# Mutating a nanobody against thioredoxin

The target is thioredoxin from Campylobacterota, possibly a single domain of the protein.

Target sequence: MKKITISLILIVLTLLAHDFGNVPEKKLSQIKKDRPLMVMIGKTHCIWCDSMAPQIKEIKEQYPKTVIYYMNVDKAPLDAINNNISELPVQLFYDKNGKEVARHVGYINKKGLLEYLRKYGVLVE

Starting nanobody, numbered sequentially along the chain: EVQLVESGGGLVQAGGSLRLSCVASGISIKGAVMAWYRQPPGNERDWVATIFGSLEFYADSVKGRFTVSRDNAKNTLYLQMNSLEPEDTATYYCWDRNRKIWGQGTLVTVSS

Folding the sequences together gives this model.
């Protein structure tokens, strides 16, 4: 009972949350890609985007020098189309030369996201 | 032979509605980036709407009034146009972004 109740509350809270904390919101075309960085692509009322938001907020709080942006596709439709965004959420990973070196489509939890950030040299510990 | 053929244009009073169709032949539109553009008289083609995977995108000028959709079984792209305004007067074109193919266009005239 208690475990089920706690899990249901957490699921409801993550479904209602769309708060990326200190992660700045920018269009892909406006991001200077002169360092390793990640861009989280989502929109409001996207259940899996909302589930990721608190985890990305937590990563940014723990690793404040790690460069992460958020882009809302409803505010940046041409940026989404030009970067082949056909479903949500998506995480795009760039190297210091502005090259997209990886992308992940769909939900990924904090642990998995940290593995991507480390692998592609984005995480600044 | 690959073709996109638009239909459903015509003369309509302001505040009215029209549904445009774009039938594709020789290709499947399933999974393609399909778009509607319009060319007002004496002007350049302007982007209207795009459908890509599960996402739909709209120009600010048509948000809330126009809806893009597709029927994969009929290989047809649609544009539902509601609350039409005289400024919506244009030739409307279907565009397959992947194959860079335009349709012939269908004229929509919105009278006051």
């Amino acid at each position: 009972m208690k475990k089920i109740t706690i899990s249901l509350i957490l699921i409801v809270l993550t479904l209602l949350a769309h708060d990326f904390g200190n992660v700045p919101e920018k269009k892909l075309s406006q991001i200077k890609k002169d360092r390793p960085l990640m861009v989280m692509i989502g929109k409001t009322h996207c259940i899996w985007c909302d589930s990721m938001a608190p985890q990305i907020k937590e990563i940014k709080e723990q690793y404040p020098k790690t460069v992460i942006y958020y882009m809302n596709v409803d505010k940046a439709p041409l940026d989404a189309i030009n970067n082949n965004i056909s479903e949500l959420p998506v995480q795009l990973f760039y190297d210091k030369n502005g090259k997209e070196v990886a992308r992940h489509v769909g939900y990924i939890n904090k642990k998995g996201l940290l593995e991507y950030l480390r692998k592609y040299g984005v995480l600044v510990e | 032979e690959v073709q996109l053929v638009e239909s459903g244009g015509g003369l309509v009073q302001a505040g009215g509605s029209l549904r445009l169709s774009c039938v594709a032949s020789g290709i499947s539109i399933k999974g393609a980036v399909m778009a509607w553009y319009r060319q007002p008289p004496g002007n350049e083609r302007d982007w209207v709407a795009t459908i890509f995977g599960s996402l739909e995108f709209y120009a600010d000028s048509v948000k809330g009034r126009f809806t893009v959709s597709r029927d994969n079984a009929k290989n047809t792209l649609y544009l539902q146009m509601n609350s039409l305004e005289p400024e919506d007067t244009a030739t409307y074109y279907c565009w397959d972004r992947n194959r860079k193919i335009w349709g012939q266009g269908t004229l929509v005239t919105v009278s006051s």

Every structure and binding outcome here comes from computation, not from experiment.

1. The first mutation, F52S, replaces a phenylalanine in the nanobody's CDR2 that rests on target loop residues N84, I85 and S86. The mutant is predicted to bind better than the starting design and becomes the reference, the design on which further mutations are made. Serine hydrogen-bonds to the backbone of target I85, while the binder's framework W47 gains contact with target I81. Either change may contribute.

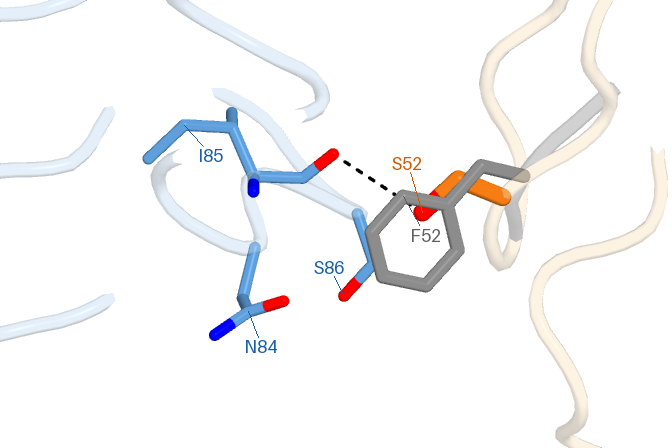
F52S beside target N84, I85 and S86, with the old side chain gray, the new one orange and target residues blue. Dashes in these pictures mark polar contacts in a single prediction; the text goes by what most predictions agree on, which may be fewer bonds.

2. L55V shortens a CDR2 leucine that lies along target I85, S86, E87 and L88. Predicted binding is essentially unchanged, so leucine stays. Valine loses I85 but reaches the other residues, suggesting that a smaller aliphatic group can do much the same job.

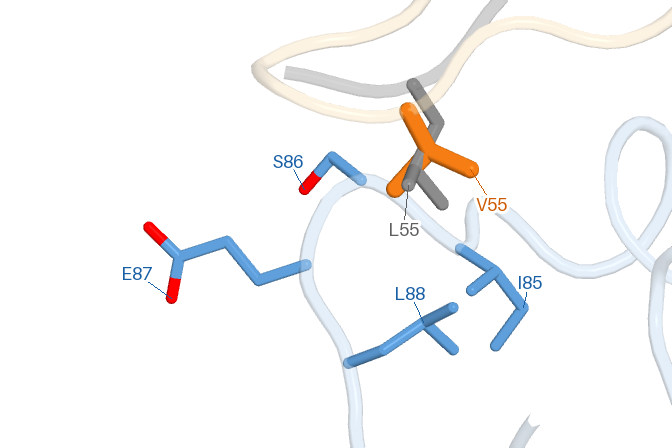
L55V beside target I85 through L88.

3. L55N puts an amide in place of the same leucine against the target's I85–L88 stretch. This mutant is predicted to bind far more weakly, and no reliable bound structure emerges. Since asparagine is close to leucine in size, the likely problem is the loss of hydrophobic character.

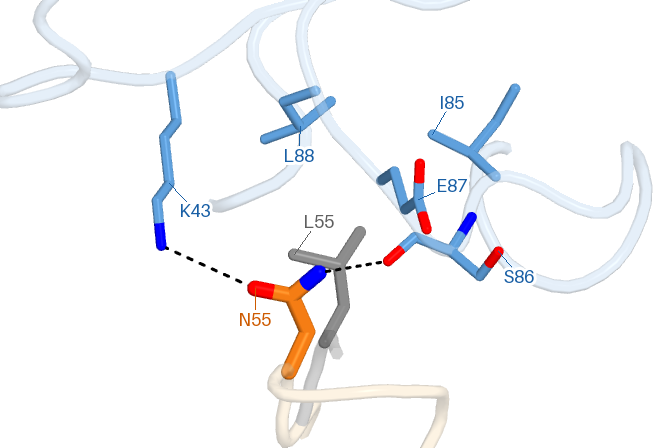
L55N with target K43 and I85 through L88.

4. S52T adds a methyl group to the serine that bonds to the target's I85 backbone. By the score it is about level with the reference, which keeps serine. Threonine gives up the hydrogen bond and leans on target S86, perhaps an even trade.

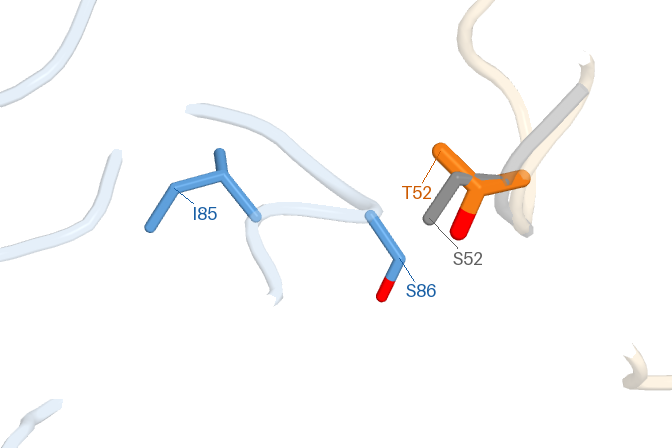
S52T beside target I85 and S86.

5. T50R, S52I and L55F change CDR2 together. In the reference, T50 touches target I81, S52 bonds to the target's I85 backbone, and L55 covers target I85–L88. The combination is expected to hurt greatly, and the model cannot place the nanobody with confidence. All three side chains grow, so crowding is plausible, but no single mutation can be blamed.

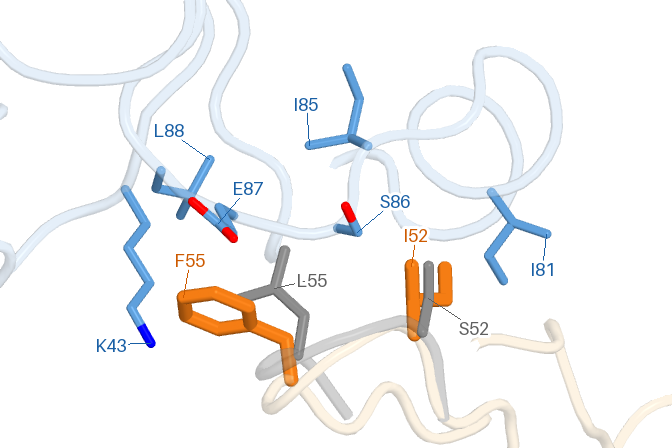
L55F and S52I, overlaid on the reference pose, with target K43, I81 and I85 through L88.

6. G53T gives a side chain to a CDR2 glycine that only grazes target S86. The mutant is predicted to bind worse. Threonine makes similarly scant contact, and binder R97 gains a hydrogen bond to the target's I81 backbone, so the contacts do not explain the loss. Glycine may permit a loop shape that threonine resists.

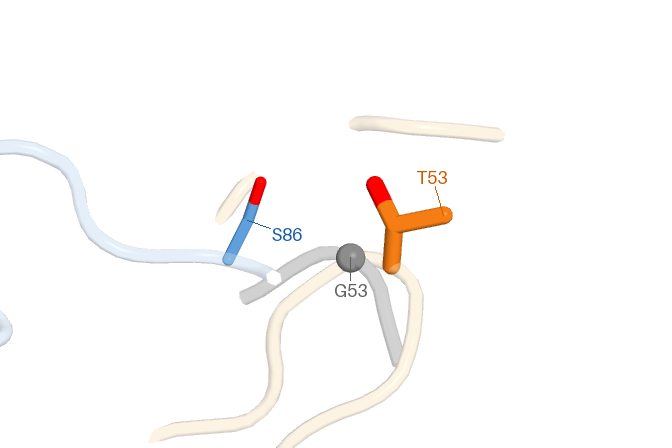
G53T beside target S86.

7. F57S removes a CDR2 ring that sits against target V73 and the helical residues P77, A80 and I81. Predicted binding is far worse, with no dependable bound arrangement. These target residues form a nonpolar patch, which serine is probably too small and polar to cover.

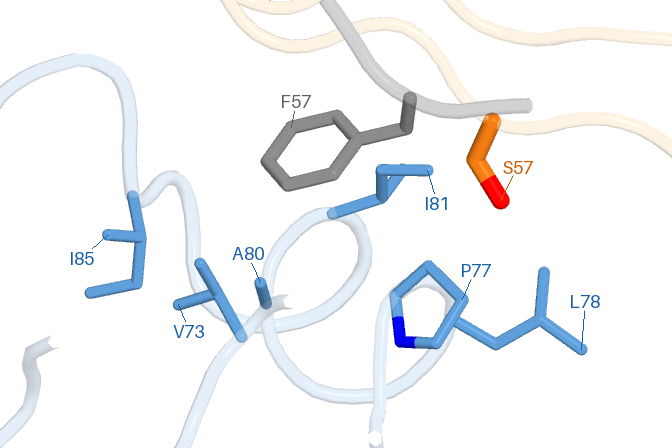
F57S with target V73, P77, L78, A80, I81 and I85.

8. This mutant combines T50V and L55Y with R97Q in CDR3. Binder T50 and R97 both contact target I81, while L55 lies on the target's I85–L88 loop. The result is greatly inferior by the score, and its placement on the target is uncertain. Tyrosine may fit poorly where leucine sat, but its effect cannot be separated from those of the other mutations.

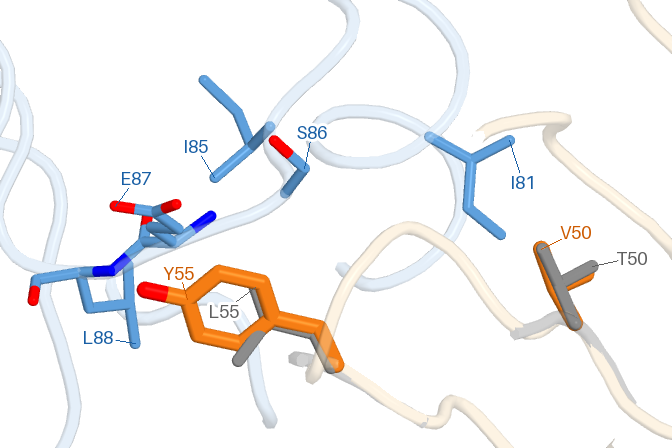
L55Y and T50V, overlaid on the reference pose, with target I81 and I85 through L88.

9. T50H exchanges the threonine against target I81 for histidine. The nanobody is predicted to bind much more weakly. Histidine still touches I81, but binder S54 loses a hydrogen bond to the target's S86 backbone. The bulkier ring may push CDR2 out of alignment with the target loop.

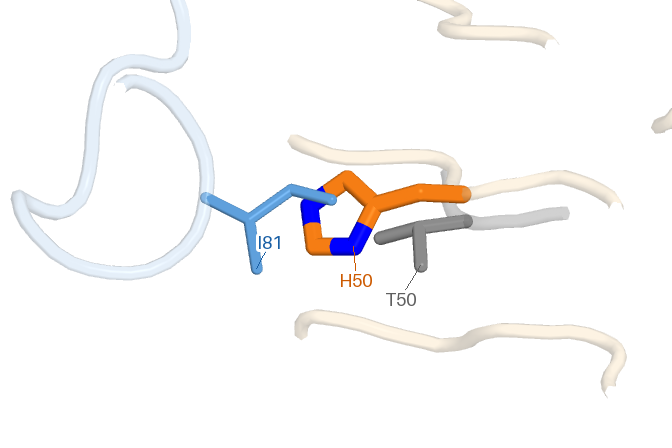
T50H beside target I81.

10. S52Q lengthens the polar side chain that bonds to the target's I85 backbone. The mutant is predicted to bind more tightly and becomes the reference. Glutamine keeps that bond and also rests on target S86, while binder R97 trades its packing against target I81 for a hydrogen bond to that residue's backbone. The gain may come from combining contacts that serine and threonine make separately.

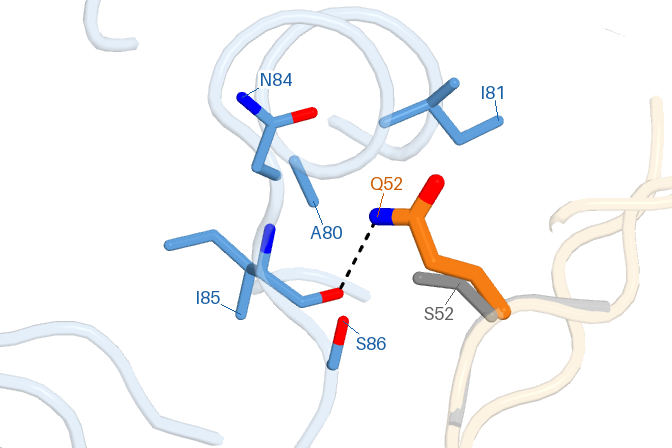
S52Q with target A80, I81, N84, I85 and S86.

11. R97Y replaces the CDR3 arginine, which now hydrogen-bonds to target N84 and the backbone of target I81. The mutation is expected to hurt badly. Tyrosine lies against I81 but makes neither bond, suggesting that this site prefers a long, flexible hydrogen-bond donor to a rigid ring.

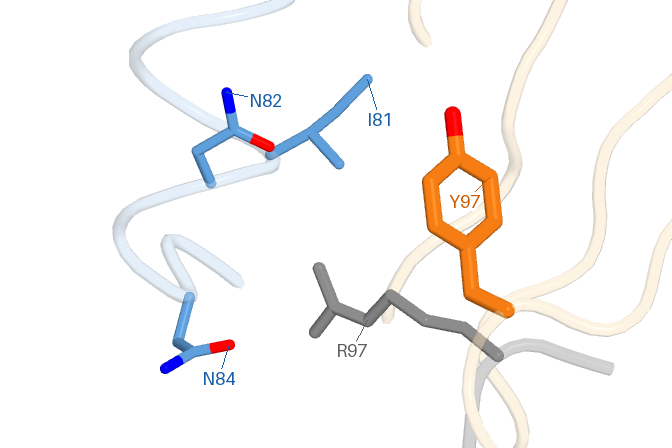
R97Y with target I81, N82 and N84.

12. S28T in CDR1 accompanies S54T and F57Y in CDR2. Binder S28 has no consistent target contact, S54 bonds to the target's S86 backbone, and F57 covers target V73, P77, A80 and I81. The mutant is superior by the score, and all three mutations pass into the reference. T28 still lacks a steady contact, and T54 keeps the serine's bonds. Y57 covers the same patch and adds a hydrogen bond to the target's I85 backbone. That bond is a plausible source of the gain, although F57Y is not tested alone.

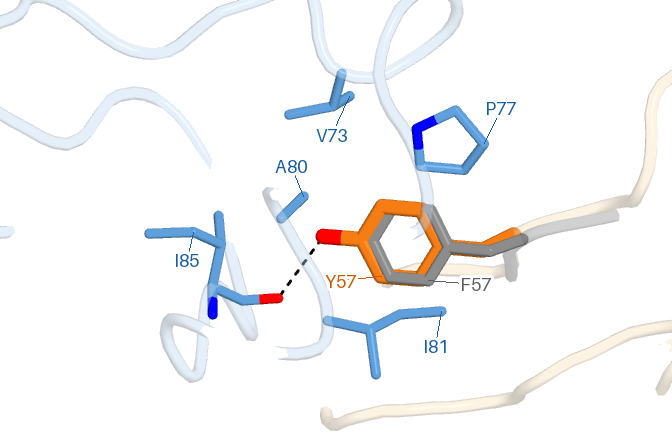
F57Y with target V73, P77, A80, I81 and I85.

13. G53T, L55S and Y57F are made together. Binder G53 brushes target S86, L55 lies along target I85–L88, and Y57 covers the nonpolar patch while bonding to target I85. The mutant is predicted to bind far worse and has no trustworthy modelled complex. G53T is already unfavorable alone, L55S removes hydrophobic surface, and Y57F removes a hydroxyl, so all could contribute.

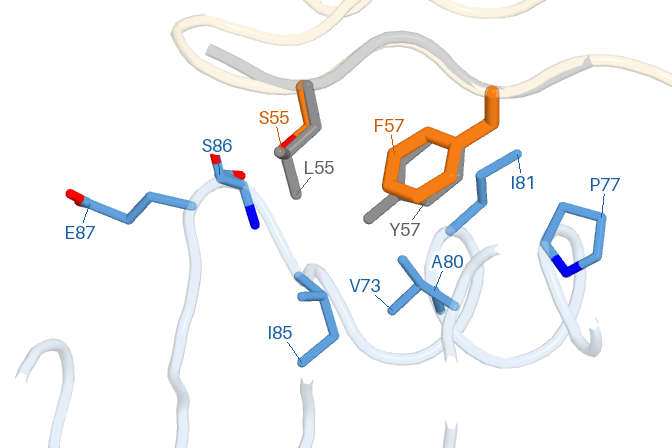
Y57F and L55S, overlaid on the reference pose, with target V73, P77, A80, I81 and I85 through E87.

14. L55R substitutes a charged side chain for the leucine on target I85–L88. Much weaker binding is predicted. Arginine forms a salt bridge with target D74 and still touches target S86–L88, but loses I85. Valine loses I85 without penalty in an earlier reference, so the likelier cost is that of burying a long, charged group.

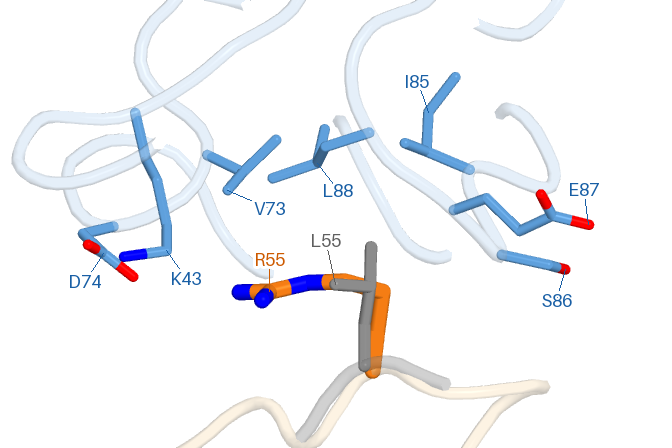
L55R with target K43, V73, D74 and I85 through L88.

15. Q52F restores the starting residue in place of the glutamine that bonds to target I85 and touches target S86. Predicted binding is about the same, and the reference keeps glutamine. Phenylalanine lacks the hydrogen bond but contacts target I81, N84 and S86. It does not reach I81 in the starting design, so the altered surroundings may explain why it now holds its own.

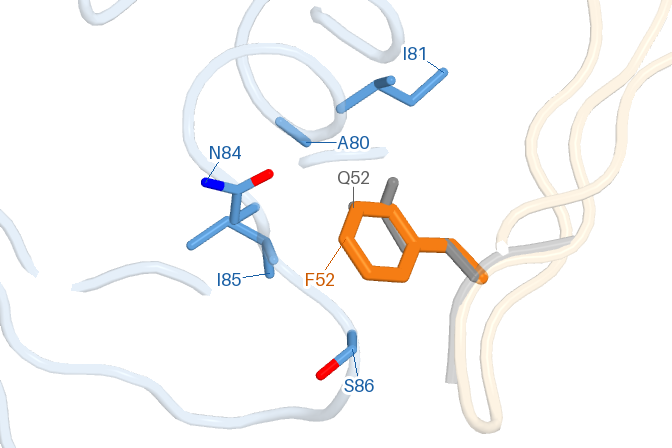
Q52F with target A80, I81, N84, I85 and S86.

16. G53R puts arginine at the glycine that lightly touches target S86. By the score, this mutant is far inferior. Arginine contacts target S86 and E87 and forms a salt bridge with E87, none of which accounts for the decline. As with threonine, the cost may lie in losing glycine's backbone freedom.

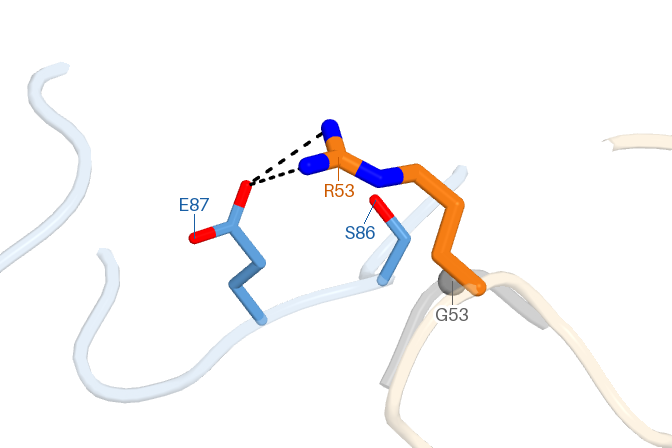
G53R beside target S86 and E87.

The best design is mutant 12, which differs from the start by S28T, F52Q, S54T and F57Y. It is predicted to bind far better than the starting nanobody, and its interface is modelled with confidence.

Final sequence: EVQLVESGGGLVQAGGSLRLSCVASGITIKGAVMAWYRQPPGNERDWVATIQGTLEYYADSVKGRFTVSRDNAKNTLYLQMNSLEPEDTATYYCWDRNRKIWGQGTLVTVSS

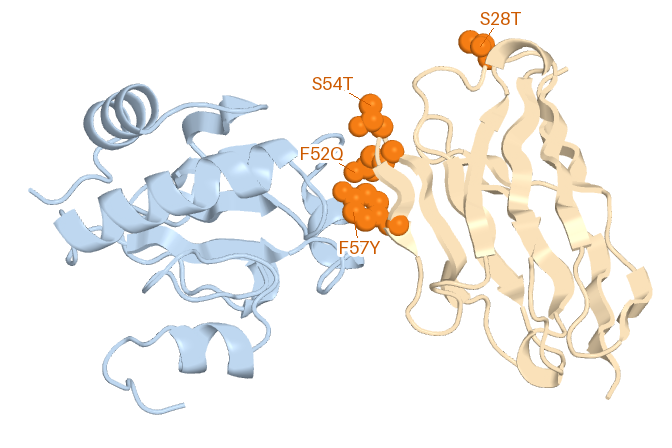
The final complex, with the target pale blue, the binder pale orange and side chains that differ from the start as orange spheres.

The predictions favor a binder that covers the target's nonpolar surface around P77, A80 and I81 while hydrogen-bonding to the backbone of target I85 and S86. CDR2 carries most of this interface. The favored pattern is an aromatic ring at binder position 57, with tyrosine also reaching the loop backbone, and an aliphatic leucine or valine at 55. Around these sit a compact threonine at 50, glycine at 53, and serine or threonine at 54. Position 52 is more tolerant, with glutamine and phenylalanine about equal in the final setting.

Outside CDR2, the predictions favor keeping binder R97 and its hydrogen bonds to target I81 and N84. Framework W47 rests on the target helix and framework K63 bonds to the target's D74 backbone, although neither is tested by mutation. The predictions argue against polar or charged residues at binder position 55, a small polar residue at 57, added bulk at 50, and replacing the glycine at 53. At 53 and 55, even a new salt bridge leaves predicted binding much weaker.